# Reshaping a nanobody against ribonuclease VapC

The target was ribonuclease VapC from Pseudomonadota.

Target sequence: MVIVLDTNLLVRLLARDDEEQASRVAALLEDRSAFVPLSVLLETEWVLRSVYGLGPSAVTAAFRKLLGLAGVSAEAPGRIAQALRWYEQGFDFAGALHLATAVEVGADALATFDDKLRHLAARHSAGRVIEP

Starting nanobody, numbered sequentially rather than by an antibody scheme: QVQLVESGGGSVQAGGSLRLSCAASGSIFSIDVMGWYRQAPGKQRELVAAINRRGNAFYADFVKGRFTISRDNAKNTVYLQMNSLKPEDTAVYYCKAADERRSYAGDDGSYWGQGTQVTVSS

Predicted structure:
Amino acid sequence: MVIVLDTNLLVRLLARDDEEQASRVAALLEDRSAFVPLSVLLETEWVLRSVYGLGPSAVTAAFRKLLGLAGVSAEAPGRIAQALRWYEQGFDFAGALHLATAVEVGADALATFDDKLRHLAARHSAGRVIEP
Amino acid sequence: QVQLVESGGGSVQAGGSLRLSCAASGSIFSIDVMGWYRQAPGKQRELVAAINRRGNAFYADFVKGRFTISRDNAKNTVYLQMNSLKPEDTAVYYCKAADERRSYAGDDGSYWGQGTQVTVSS
Repeated sequence: MVIVLDTNLLVRLLARDDEEQASRVAALLEDRSAFVPLSVLLETEWVLRSVYGLGPSAVTAAFRKLLGLAGVSAEAPGRIAQALRWYEQGFDFAGALHLATAVEVGADALATFDDKLRHLAARHSAGRVIEP
Repeated sequence: QVQLVESGGGSVQAGGSLRLSCAASGSIFSIDVMGWYRQAPGKQRELVAAINRRGNAFYADFVKGRFTISRDNAKNTVYLQMNSLKPEDTAVYYCKAADERRSYAGDDGSYWGQGTQVTVSS
């Protein structure tokens, strides 16, 4: 049986702000295969960061641990891995994921108003980012 | 320095609706996520809903589709539309804004409003 995990379940599991609910989510995963969409990871990251105050290293460790579990798979795992590497280098996670998507599909550039993303991408030779 | 001003609280009968507003002013450029928390007497403050600048929202489980968070970036204002209100929704509702620069530096990085009372009677 394969289930899709939503943001609320992931937040319970990763933030562990309610140990009873966290244990119920962990038990759910013991005998099921789980799929994590990109949209859910995007939502989970900003919730962990902005609602729970977790830094990029803590969020990255949590995501890598989750995605390393047997029976857990994710949408576009290579893209997630690249996004997490950039995230650890100071990129915001959504921007890193968008840039990884642009590179993967062979786009000439990612267009954005995000000056920080553009400067970080140039500094790390991470792909072409342009201002419209 | 960010200032948050809540409005829209009040008393309503069960099943009724209220719309809360929170206007942000000051040094708001690094504020991405804003949200609503509530605190009932004798209970801990709990998340109700949060929304980022792109309009993506996260809701506590007890909301169950009854509340909708939204924002108007031009007015730097966040709204909470509360429908199908129940007596257990009675609480002081607080607006919160998260400063993304300070959160990563280990600071609290949060600004809070003074709170607005919501009372739901049977």

Every structure and binding outcome here came from computation, not from experiment.

## Round 1

D107E lengthened an acidic side chain in the binder's CDR3. The starting design could not be placed reliably on the target, so Asp107 had no assignable contacts. The prediction: a much better binder, and the substitution was kept. The nanobody now had a defined pose, but Glu107 made no lasting contact with the target, leaving the gain unexplained.

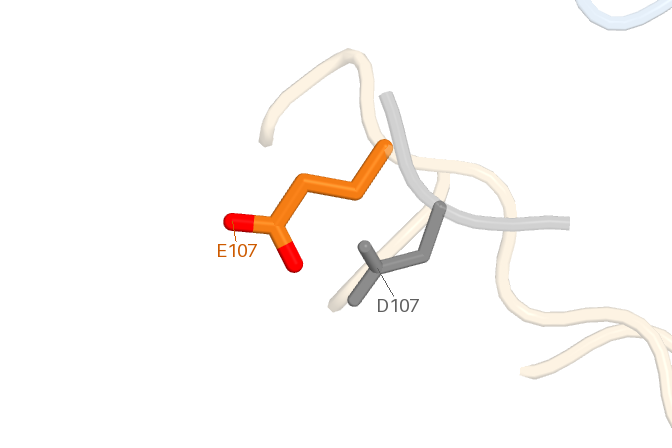
D107E, with the old side chain gray and the new one orange; target residues, blue in these close-ups, are too distant to appear. Dashes in these pictures mark polar contacts in a single prediction; the text goes by what most predictions agree on, which may be fewer bonds.

## Round 2

G106I replaced a CDR3 glycine that grazed target Gly55 and Pro56. With it, predicted affinity fell sharply. No reliable pose remained, perhaps because the branched side chain crowded the loop or restricted a backbone that needed glycine's freedom.

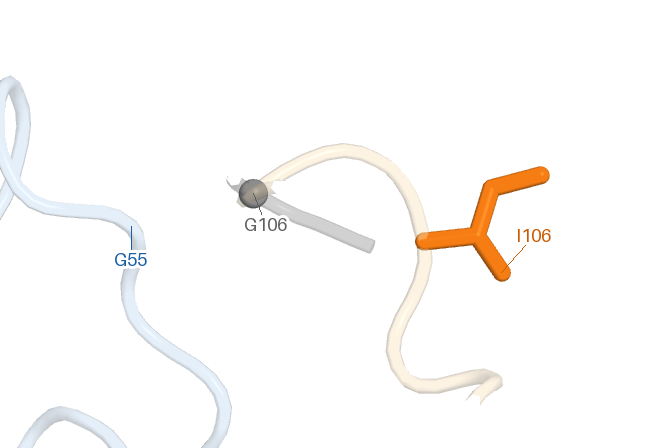
G106I overlaid on the earlier pose, beside target Gly55.

## Round 3

F58N/E100D/G106M altered two loops. In CDR2, Phe58 lay against target Thr7, Asn8, Val11, Trp46 and Val47; in CDR3, Glu100 brushed target Arg49, and Gly106 brushed target Gly55 and Pro56. The combination yielded a far looser predicted binder, with no dependable placement. Asparagine would cover that largely hydrophobic patch poorly, although losing Gly106 could also have been responsible.

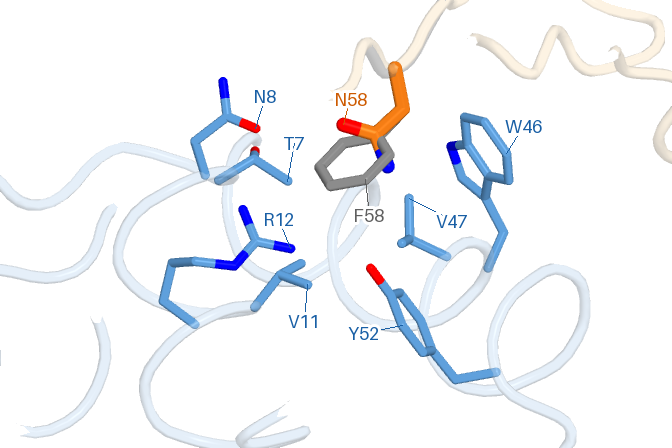
F58N overlaid on the earlier pose, near target Val11, Trp46 and Val47.

## Round 4

I28T/S30G/Y104L changed two CDR1 residues without steady target contacts, plus CDR3 Tyr104, which hydrogen-bonded to target Arg49 and packed against target Arg49, Tyr87 and Asp92. Once these were introduced, the binder was predicted to be weaker.

Leu104 retained only the Arg49 packing, and the CDR1 positions stayed uninvolved. Binder Glu100 gained a salt bridge to target Arg49 but approached the like-charged target Asp92. That repulsion and the lost tyrosine contacts may have outweighed the new bridge.

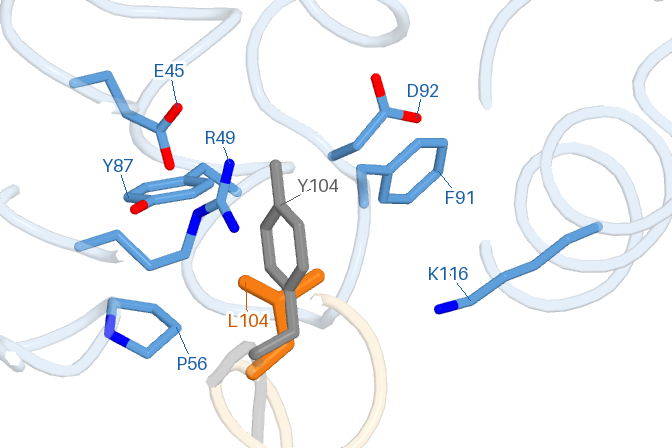
Y104L near target Arg49, Tyr87 and Asp92.

## Round 5

V33A/F58Y/S103G touched all three CDRs. Binder Val33 rested on target Trp46 and Ser50, Phe58 covered the target patch around Val11 and Trp46, and Ser103 packed against and hydrogen-bonded to target Arg49. The variant was expected to bind more weakly than the best design so far.

Tyr58 traded packing on target Asn8 for a hydrogen bond to target Arg12, and binder Ala98 reached target Ser50. However, Ala33 lost Ser50 and Gly103 lost its hydrogen bond, so the two truncations may have cost more than was gained.

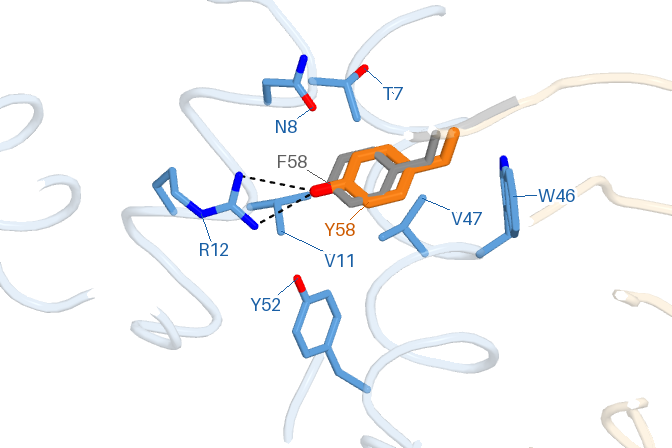
F58Y among target Val11, Arg12, Trp46 and Val47.

## Round 6

R54F/N56E/S103R replaced CDR2 Arg54, which had no persistent contact, Asn56, which skimmed target Trp46, and Ser103, the partner of target Arg49. The prediction: a much worse binder. The pose became uncertain. An arginine beside target Arg49 could have been repelled, but the three effects could not be separated.

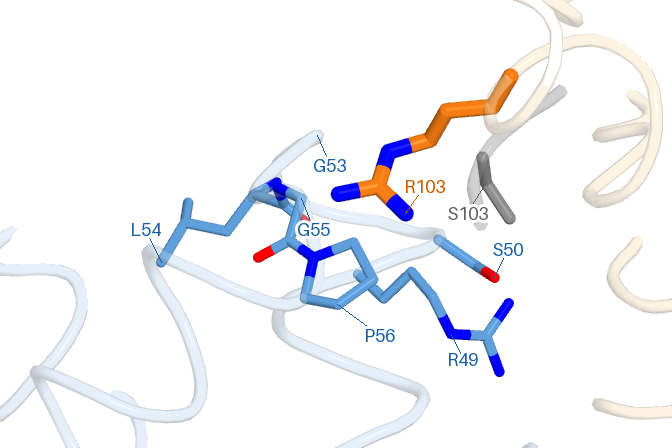
S103R overlaid on the earlier pose, near target Arg49 and Ser50.

## Round 7

V33Q/N52D/E100D changed binder Val33 and Asn52, both against target Trp46, and Glu100, at the edge of target Arg49. Computed affinity dropped steeply, and no convincing complex formed. A longer polar group and a new negative charge plausibly suited the tryptophan's ring poorly.

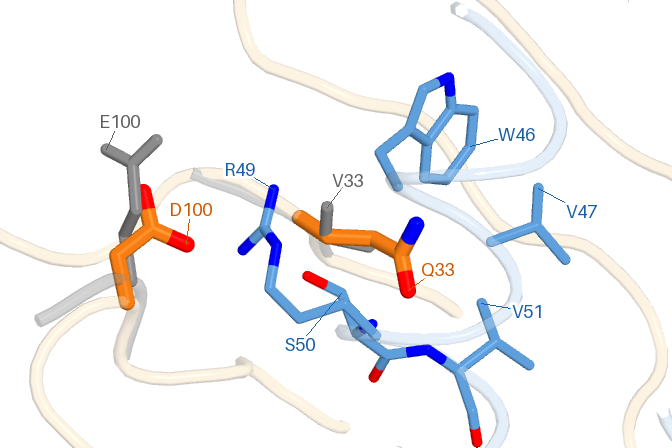
V33Q and E100D overlaid on the earlier pose, near target Trp46, Arg49 and Ser50.

## Round 8

V33A/F58Y/G106K altered binder Val33 and Phe58, both on target Trp46, and Gly106, close to target Gly55 and Pro56. This yielded a far looser binder in the model, without a trustworthy pose. The first two substitutions had retained a pose in round 5, so suspicion fell on Lys106, consistent with isoleucine's effect there.

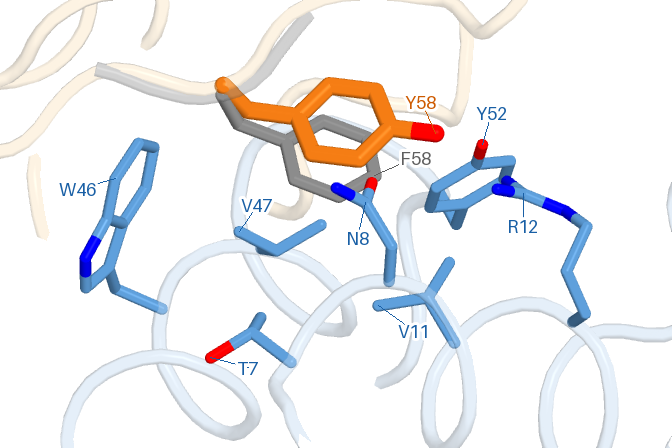
F58Y overlaid on the earlier pose, near target Arg12 and Trp46.

## Round 9

S103D/Y104V/G106P rewrote the CDR3 stretch in which Ser103 and Tyr104 hydrogen-bonded to target Arg49 and Gly106 skirted target Gly55 and Pro56. The binder became weaker by prediction.

Asp103 and Val104 had no stable contacts, so the added negative charge found no salt bridge. Pro106 settled on target Gly53, and binder Arg102 hydrogen-bonded to the backbone of target Phe91. These apparently did not make up for losing both bonds to Arg49.

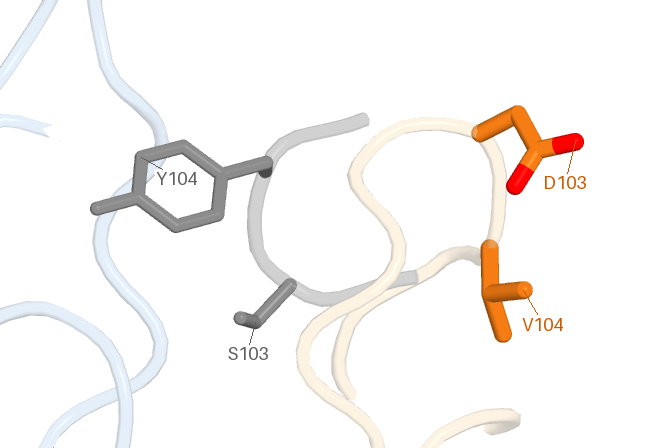
Y104V and S103D, with the old binder overlaid on the new pose and no target residue near enough to draw.

## Round 10

A50K replaced a small CDR2 residue in light contact with target Trp46 and Val51. The variant was predicted to bind far more weakly than the best design so far. It lost its defined pose, probably because a long, charged side chain could not fit beside those hydrophobic residues.

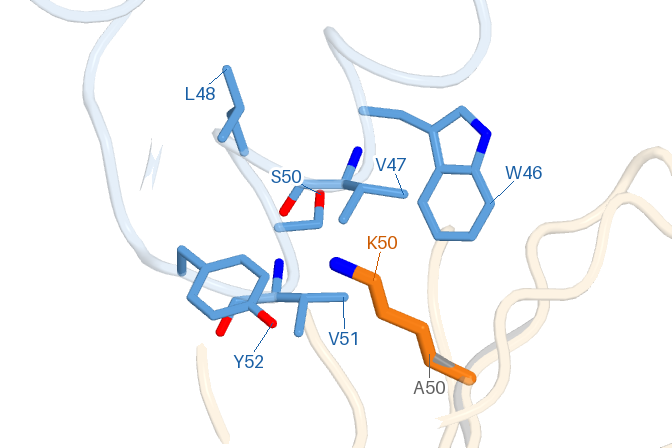
A50K overlaid on the earlier pose, near target Trp46, Val47 and Val51.

## Round 11

F58Y/R102Y/Y104L changed binder Phe58 on the target's Val11 and Trp46 patch, Arg102, which had no regular partner, and Tyr104, which contacted target Arg49, Tyr87 and Asp92. The prediction: a better binder, and all three substitutions were carried forward.

The pose shifted. Tyr58 packed on target Val11, Trp46 and Val47 and hydrogen-bonded to target Arg12. Tyr102 only grazed target Ser50, while Leu104 made a backbone-to-backbone hydrogen bond with it and packed on target Val51. Binder Asn56, Tyr59 and Ser103 gained contacts with target Trp46, Asn8 and Ser50, respectively. In exchange, binder Val33 left target Trp46, and hydrogen bonds from binder Asp61 to target Gln21 and binder Lys96 to target Ser50 disappeared.

F58Y and Y104L had each appeared in variants predicted to be weaker. Their value may depend on each other or on Tyr102, and none of the three could be credited alone.

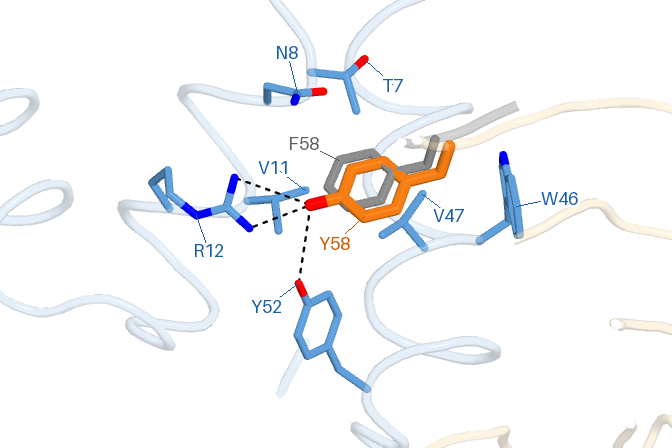
F58Y beside target Val11, Arg12, Trp46 and Val47.

## Round 12

S103P replaced the CDR3 serine now resting on target Ser50. With it, modelled affinity decreased greatly. Pro103 lay on target Gly53 instead, and Tyr58 gained target Tyr52, but binder Val33 lost target Ser50 and framework Asp61 lost its salt bridge to target Arg12. Proline's rigid backbone may have bent CDR3 enough to disturb distant contacts.

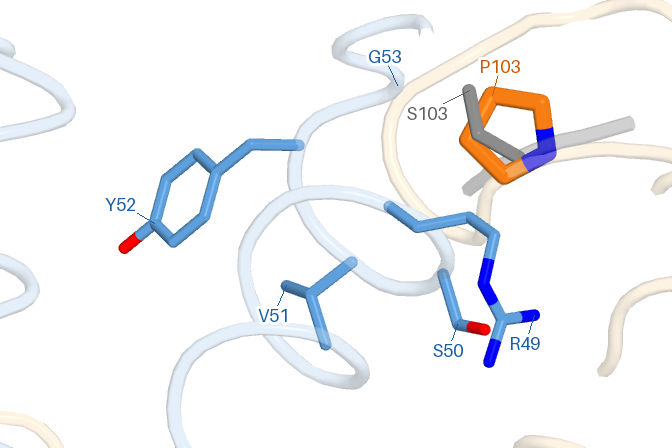
S103P near target Ser50 and Gly53.

## Round 13

Y58S shortened the binder residue that covered target Val11, Trp46 and Val47 and hydrogen-bonded to target Arg12. It yielded a much looser predicted binder that could not be placed reliably. Serine kept a hydroxyl, but presumably lacked both the ring's packing surface and its reach.

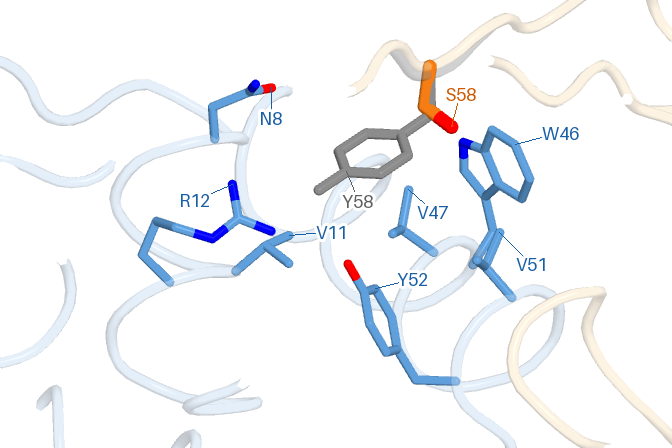
Y58S overlaid on the earlier pose, near target Val11, Arg12 and Trp46.

## Round 14

N52F put an aromatic ring where CDR2 Asn52 packed on target Trp46. Once it was introduced, the binder was predicted to be far weaker. No clear pose survived. Aromatic rings often pack well together, but this spot may have lacked room for another.

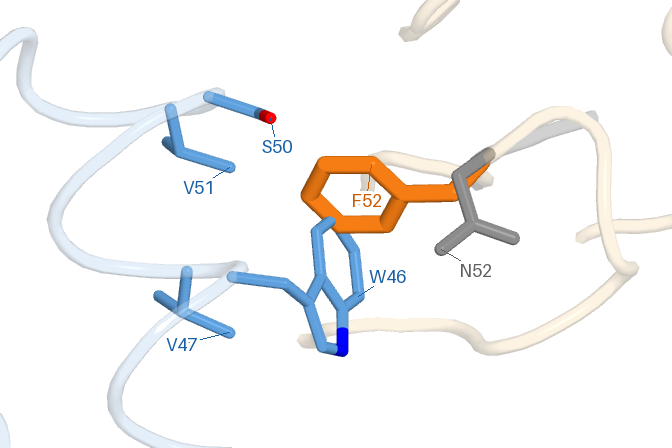
N52F overlaid on the earlier pose, beside target Trp46.

## Round 15

Y58L/S103Y/L104R replaced binder Tyr58 at the target's hydrophobic patch, Ser103 on target Ser50, and Leu104 on target Val51. The variant was expected to bind much more weakly than the best design so far, and its placement was unresolved. Losing the ring at 58, adding bulk at 103 and putting charge against valine were all plausible causes.

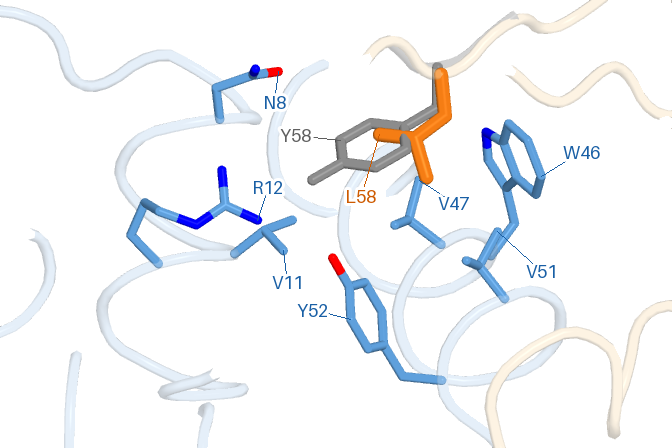
Y58L overlaid on the earlier pose, near target Val11, Arg12 and Trp46.

## Round 16

A57G/Y58F/S103K changed CDR2 Ala57, which brushed target Glu43 and Trp46, Tyr58, which hydrogen-bonded to target Arg12, and Ser103 on target Ser50. The prediction: a much worse binder, lacking a credible pose. Phenylalanine could not make the hydrogen bond, but it had supported a pose earlier, so the flexible glycine or long lysine may also have mattered.

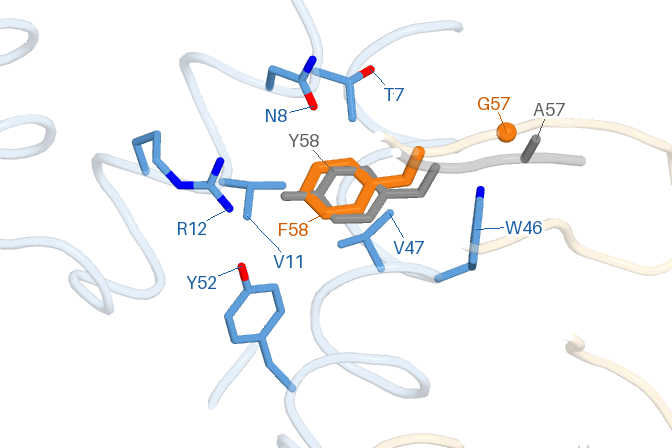
Y58F and A57G near target Val11, Arg12 and Trp46.

## Round 17

S103A removed the hydroxyl from the binder serine against target Ser50. Predicted affinity decreased. Ala103 still packed there, but binder Asn52 lost target Trp46 and Leu104 lost target Val51. Serine may have helped hold the loop's shape, although its own contacts did not show how.

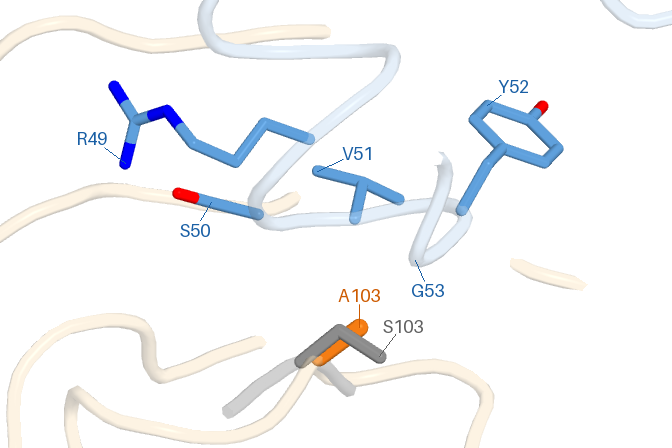
S103A beside target Ser50 and Val51.

## What the predictions favor

The best design came from round 11 and carried F58Y/R102Y/Y104L/D107E. It was predicted to bind far better than the start, with moderate confidence in its interface.

Final sequence: QVQLVESGGGSVQAGGSLRLSCAASGSIFSIDVMGWYRQAPGKQRELVAAINRRGNAYYADFVKGRFTISRDNAKNTVYLQMNSLKPEDTAVYYCKAADERYSLAGEDGSYWGQGTQVTVSS

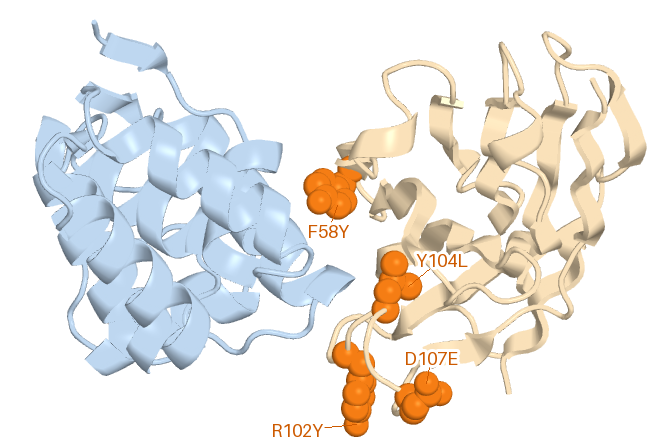
The final complex, with the target pale blue, the binder pale orange and the substituted side chains as orange spheres.

The predictions favor an aromatic ring at binder position 58, covering the helical target residues Val11, Trp46 and Val47, with tyrosine also reaching target Arg12. Nearby, binder Asp61 supplies a salt bridge to Arg12 and joins the Tyr59 backbone in hydrogen-bonding to target Asn8. Compact asparagines at binder positions 52 and 56 rest on target Trp46.

At the end of the Trp46 helix, the favored arrangement has binder Val33 and Ser103 on target Ser50, Leu104 on target Val51, and Ala105 on target Tyr52. The backbones of Leu104 and Ala105 hydrogen-bond to those of target Ser50 and Val51. Binder Glu107 is worth retaining, although its benefit is unexplained.

The single substitutions argue against lysine at binder position 50, phenylalanine at 52, serine at 58, and proline or alanine at 103. Glycine looks safest at 106, where every replacement, tried in the earlier pose, came with weaker predicted binding.